# Side-chain swaps in a nanobody against an SRPBCC protein

The target is an SRPBCC domain-containing protein from Chloroflexota, possibly a single domain of it. The site lies mainly on β-strands, with a few loops, and mixes charged, polar and nonpolar residues.

Target sequence: MTNQTPVGKTKTQGWEIGVRRTFPVSPEQAWAVLMTSPGLDCWLGDGAEPPFKKGDTFITEDGTCGEIRSASEGDLVRMRWQPRGWNFESTLQLRVIPARTGAIISIHHEMLQNQEQREAMRQHWTEVMDKLADLMQSVRR

Starting nanobody: QVQLVESGGGLVQAGGSLRLSCAASGFTYSNYIMYWYRQAPGKEREWVAAIDIGSDDTEYADSVKGRFTISRDNAKNTVYLQMNSLKPEDTAVYYCYVWGADEYWGQGTQVTVSA

Structures and outcomes alike come from computer prediction, not from measurement. Residues are numbered sequentially along each chain rather than by an antibody scheme. Every swap is in the binder, and each candidate is built on and compared with the current lead, initially the starting nanobody.

## Glu59Thr

Q: What does threonine do at this CDR2 position?

A: Predicted affinity decreases sharply. Glu59 forms salt bridges with target Arg78 and Arg80 and a hydrogen bond with Thr91, despite sitting near the target's like-charged Glu110. Short, neutral threonine probably cannot replace these links, and the candidate has no reliable binding pose.

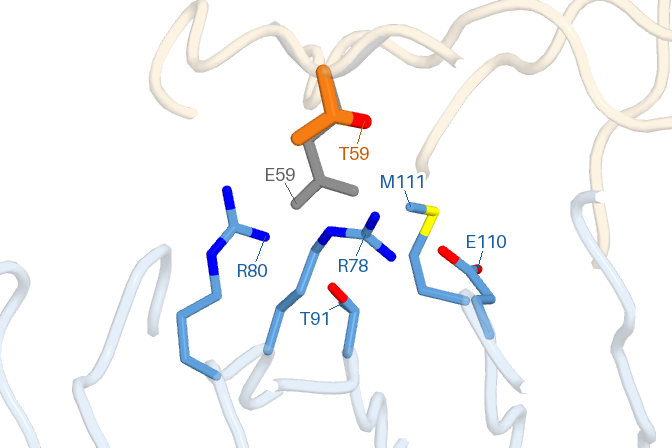
Glu59Thr near target Arg78, Arg80 and Thr91, with the old side chain gray, the new one orange and target residues blue. Only one of the repeated predictions is pictured each time, with dashes for its possible hydrogen bonds; the text follows the consensus of the predictions, so the two can differ.

## Asp52Ser/Glu59Gln/Gly100Tyr/Ala101Asp

Q: How do these CDR2 and CDR3 swaps fare together?

A: They are expected to hurt badly. In the current lead, Asp52 hydrogen-bonds to target Ser70, while the backbones of Gly100 and Ala101 bond to target Ser106 and Arg20. Glutamine keeps Glu59's length but removes the charge behind its salt bridges. No convincing pose emerges, and no single swap can be blamed.

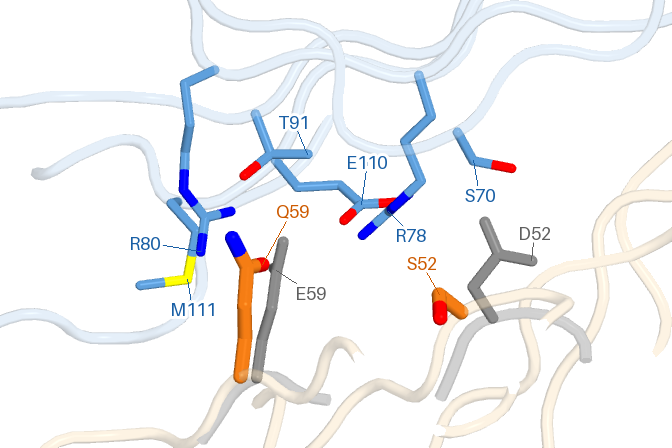
Glu59Gln and Asp52Ser near target Ser70, Arg78 and Arg80.

## Ile33Thr/Tyr35Ser/Ser55Asn/Trp99Lys

Q: What follows from changing all three CDRs?

A: The candidate greatly underperforms in silico. Ile33 rests against target Arg78 and Gln93, Tyr35 hydrogen-bonds to target Arg78, His108 and Glu110, and Trp99 covers a neighboring strand. Ser55 is peripheral. Losing so much packing surface may explain why the nanobody cannot be placed with confidence.

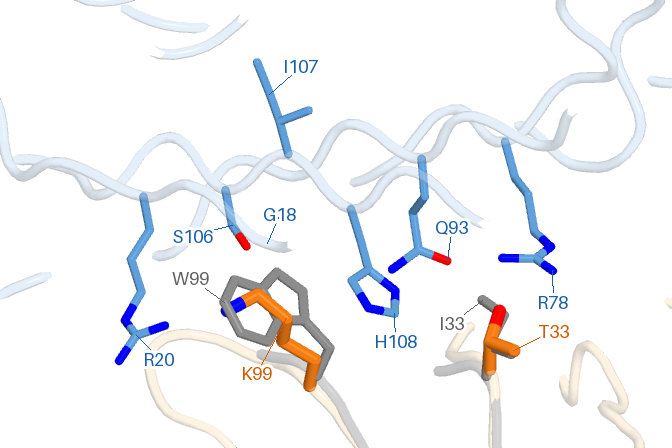
Trp99Lys and Ile33Thr near target Arg20, Arg78 and His108.

## Trp99Leu

Q: Can leucine stand in for this CDR3 tryptophan?

A: The swap is predicted to be strongly deleterious. Trp99 lies against target Gly18, Val19, Arg20 and His108 and hydrogen-bonds to Ser106. Leucine is hydrophobic too, but lacks the broad ring and its hydrogen-bond donor, which may be why the pose becomes uncertain.

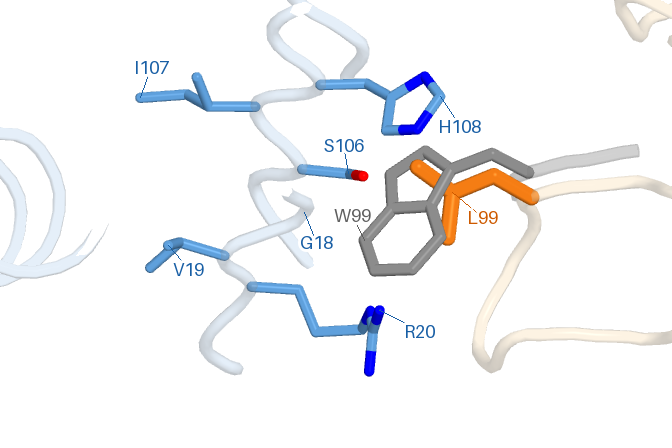
Trp99Leu near target Gly18, Arg20, Ser106 and His108.

## Asn31Lys/Ile33Val/Gly100Asp/Ala101Pro

Q: What comes of these paired swaps in CDR1 and CDR3?

A: Predicted affinity increases, and this candidate becomes the current lead. Where Gly100 offered only a backbone bond to target Ser106, Asp100 forms salt bridges with target Arg20 and Arg95, hydrogen-bonds to Gln93 and Ser106, and packs against Arg95 and Ile97. Lys31 and Pro101 preserve backbone bonds to target Arg95 and Arg20, although Pro101 gives up packing with Ile97. Val33 keeps target Arg78 but loses Gln93.

The pose shifts, bringing binder Tyr32 against target Arg95 and binder Asp52 into a salt bridge with target Arg78. An acid between two arginines is an appealing explanation, but the gain belongs to the set.

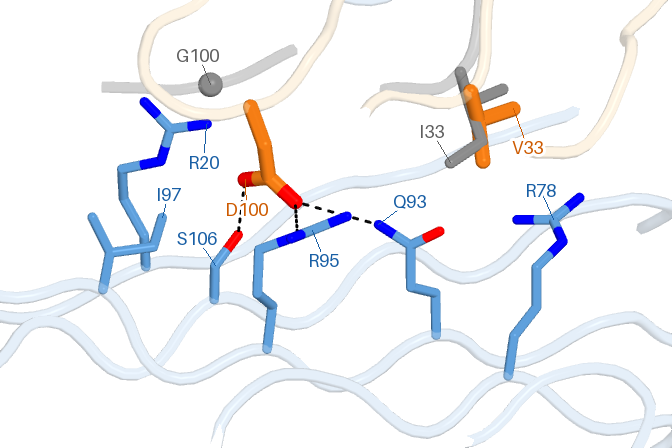
Gly100Asp and Ile33Val near target Arg20, Arg78, Gln93 and Arg95.

## Trp99Ser

Q: How does a small polar residue fare at position 99?

A: It is expected to hurt severely. Trp99 still packs against target Gly18, Arg20 and His108, with hydrogen bonds to Arg20 (through the backbone) and Ser106. Serine can hydrogen-bond but presumably leaves that surface bare, and no dependable pose is found.

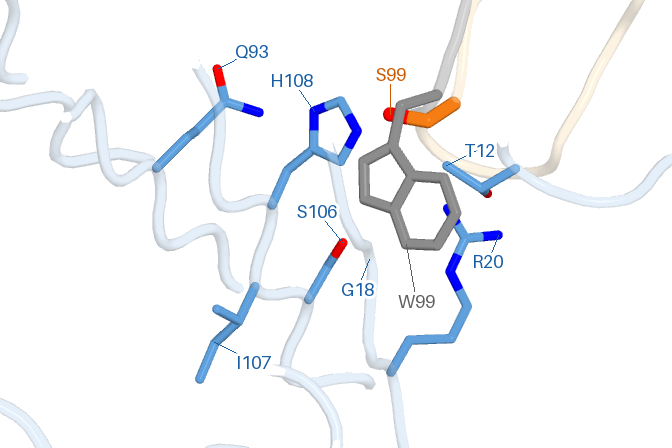
Trp99Ser near target Gly18, Arg20 and His108.

## Trp99Leu, with Asp100 alongside

Q: What does leucine do in the altered CDR3?

A: Predicted affinity falls steeply, again without a credible pose. Asp100's salt bridges apparently cannot compensate for losing the ring over target Gly18 and His108.

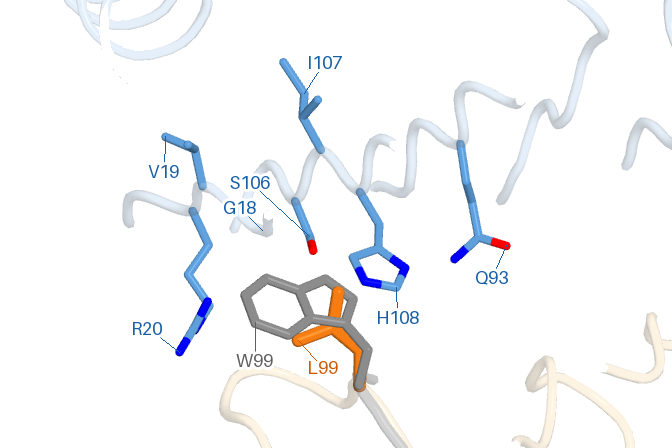
Trp99Leu near target Gly18, Gln93 and His108.

## Tyr29Phe

Q: What happens when this CDR1 ring loses its hydroxyl?

A: The swap is predicted to be neutral and is not kept. Tyr29 touched target Arg95 in the starting design, but now neither ring makes a lasting contact, so the hydroxyl seems to have little to do.

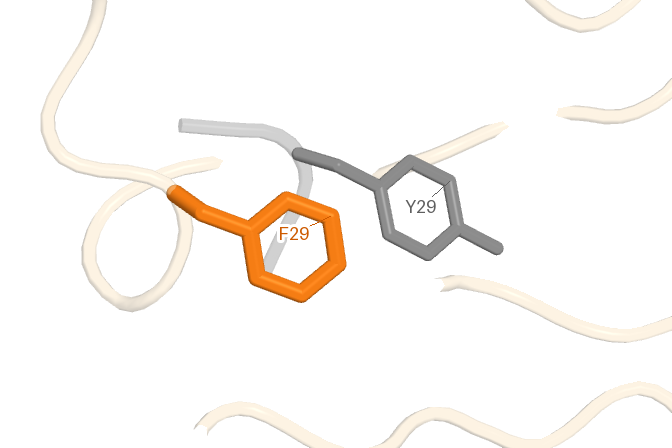
Tyr29Phe, with no target residue close enough to draw.

## Lys31Asn/Val33Ile/Ile53Val/Asp100Gly

Q: What if three positions revert while CDR2's Ile53 becomes valine?

A: The candidate underperforms by a wide margin in silico and has no settled pose. Glycine removes the carboxylate bridging target Arg20 and Arg95, a plausible cause, whereas Ile53 only grazes the target. The simultaneous changes prevent a firm attribution.

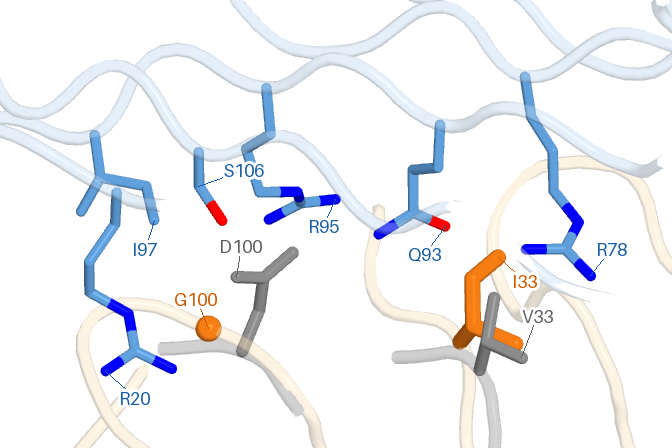
Asp100Gly and Val33Ile near target Arg20, Arg78 and Arg95.

## Val33Asp/Asp57Leu/Trp99Ile/Asp102Glu

Q: How does this redistribution of acidic and nonpolar residues fare?

A: It is predicted to be highly deleterious, leaving the pose unresolved. Val33, which packs against target Arg78, becomes charged, and Asp57's salt bridge to target Arg69 is forfeited. Given the single swaps at position 99, removing tryptophan could suffice, masking any effect of Glu102.

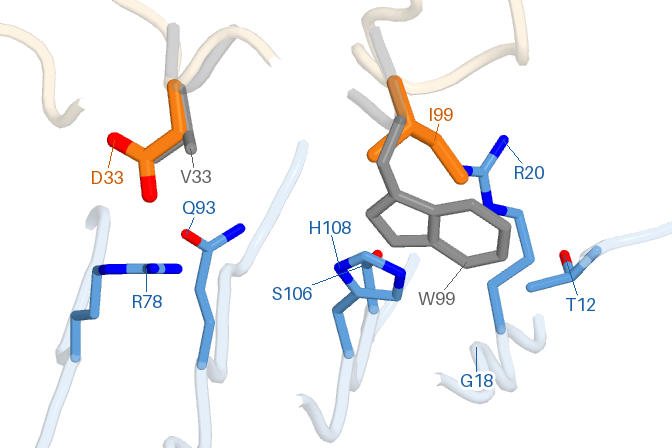
Trp99Ile and Val33Asp near target Gly18, Arg78 and His108.

## Asp102Glu

Q: What does lengthening this CDR3 acid do by itself?

A: It outperforms the current lead in silico and is carried forward. Yet Asp102's salt bridge to target Arg20 dwindles to a glancing contact, and binder Pro101 loses its backbone bond to the same arginine. The contacts do not explain the gain.

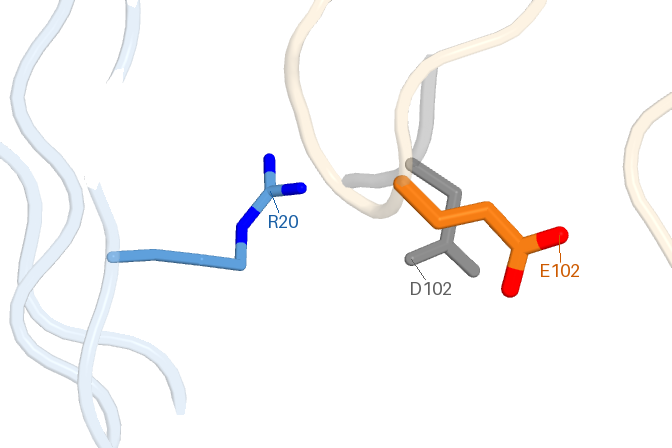
Asp102Glu beside target Arg20.

## Gly54Asp

Q: What does adding an acid to CDR2 do?

A: It is expected to help, and joins the current lead. Gly54 has no stable contact, whereas the binder's Asp54 forms a salt bridge with the target's Lys54, probably exploiting an available positive charge. Binder framework residue Asp62 also gains a backbone hydrogen bond to target Gln13.

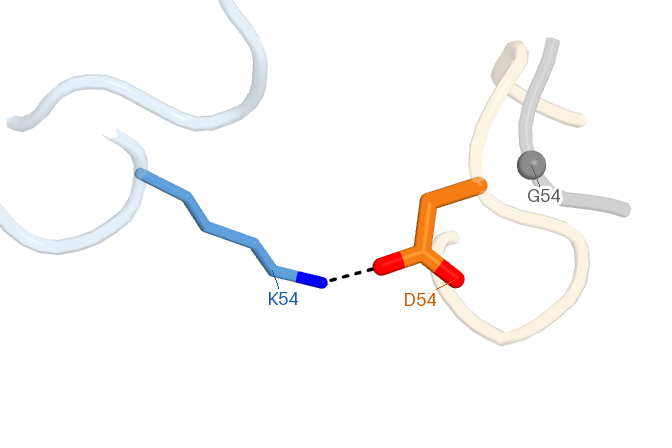
Gly54Asp beside the target's Lys54.

## Pro101Thr

Q: How does threonine compare with proline in CDR3?

A: Predicted affinity decreases greatly. Pro101 only brushes the target, while Thr101 makes a backbone bond to target Arg20 and packs against Ile97 and Ile104. Other hydrogen bonds appear too, but binder Trp99 loses its backbone bond to target Arg20, and binder Asp62 leaves target Gln13. The contacts do not clearly account for so large a drop; proline may help shape the loop.

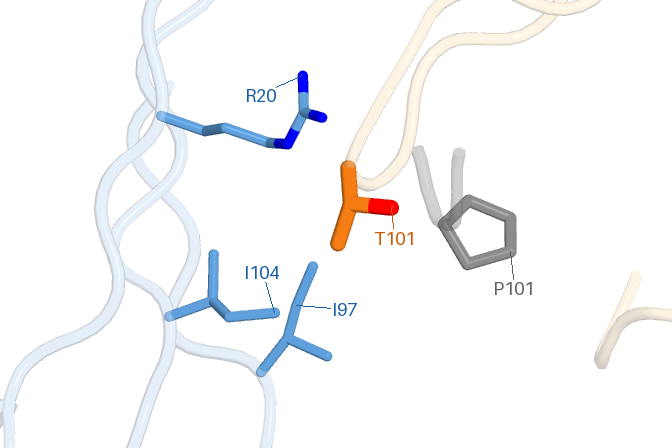
Pro101Thr near target Arg20, Ile97 and Ile104.

## Asp57Tyr

Q: What does an aromatic ring do at this CDR2 position?

A: It is expected to hurt. Asp57's salt bridge with target Arg69 gives way to tyrosine packing. The pose shifts, with binder Tyr37 gaining a hydrogen bond to target Glu16 and binder Asp62 losing its packing against target Gln13. Charge pairing seems to suit this arginine better.

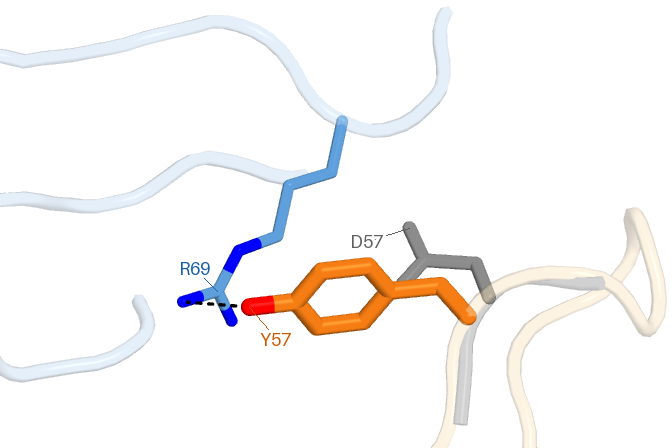
Asp57Tyr beside target Arg69.

## Lys31Asn/Asp57Gln/Trp99Gln/Asp100Asn

Q: How do amides perform at these CDR positions?

A: Together they are predicted to be very deleterious, with no trustworthy pose. Neutral amides cannot keep the salt bridges from Lys31 to target Asp75, Asp57 to target Arg69, or Asp100 to target Arg20 and Arg95. Trp99's ring also disappears, so the causes cannot be separated.

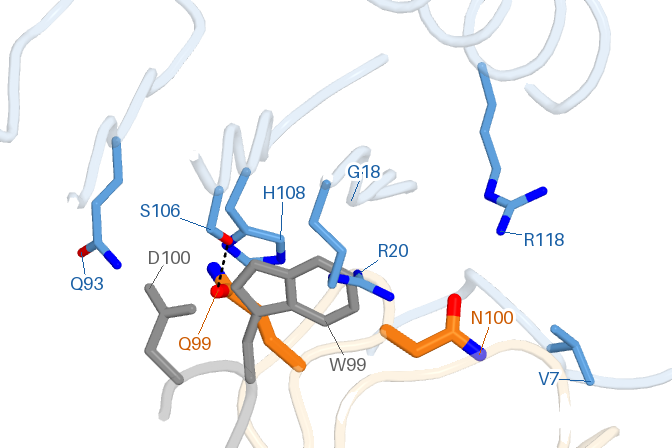
Trp99Gln and Asp100Asn near target Arg20, Ser106 and His108.

## Tyr35Gly/Ile53Val/Asp54Leu/Glu102Asp

Q: What is the combined effect of these swaps across the CDRs?

A: Predicted affinity drops heavily, and the pose is in doubt. Glycine removes Tyr35's packing and hydrogen bonds with target His108 and Glu110, while leucine cannot pair with the target's Lys54. Ile53, which rests on target Ser70, shrinks, and the favorable Asp102Glu is undone. Any of these may contribute.

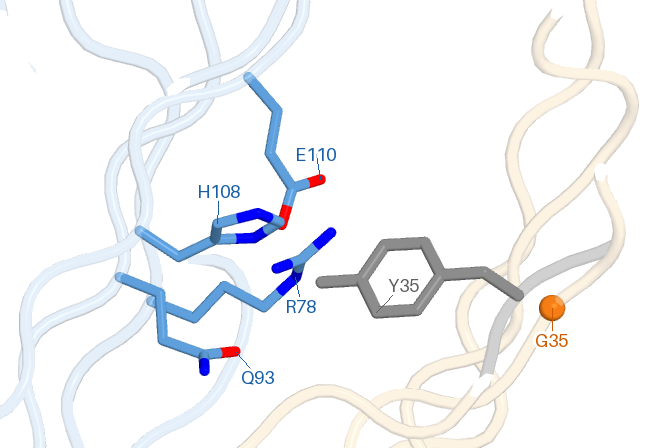
Tyr35Gly near target His108 and Glu110.

## The resulting design

The best design carries Asn31Lys/Ile33Val/Gly54Asp/Gly100Asp/Ala101Pro/Asp102Glu. It far outperforms the starting nanobody in silico, with a confidently modelled interface.

Final sequence: QVQLVESGGGLVQAGGSLRLSCAASGFTYSKYVMYWYRQAPGKEREWVAAIDIDSDDTEYADSVKGRFTISRDNAKNTVYLQMNSLKPEDTAVYYCYVWDPEEYWGQGTQVTVSA

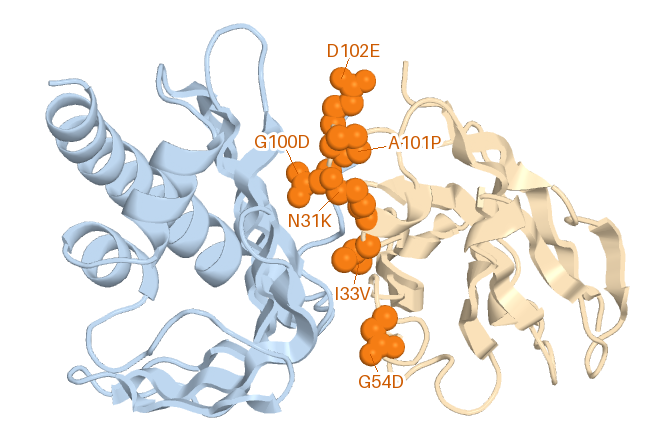
The final complex, with the target pale blue, the binder pale orange and side chains that differ from the start as orange spheres.

## What this target wants

The predictions favor an aromatic core surrounded by acids that meet the target's basic residues. Binder Trp99 has the strongest support, covering target Gly18 to Arg20 and His108. Beside it, Tyr35 engages target His108 and Glu110, and Asp100 bridges target Arg20 and Arg95, though neither position was changed alone.

In CDR2, the predictions favor aspartates at 54 and 57, facing target Lys54 and Arg69, while Asp52 pairs with target Arg78. Glu59 matters in the starting pose, but ends without its salt bridges and was not retested after the pose shifted. Binder Lys31 complements target Asp75. Proline beats threonine at 101 and glutamate beats aspartate at 102, despite making little contact.

The predictions argue against shrinking Trp99, neutralizing the paired acids, or choosing a swap simply because it adds contacts.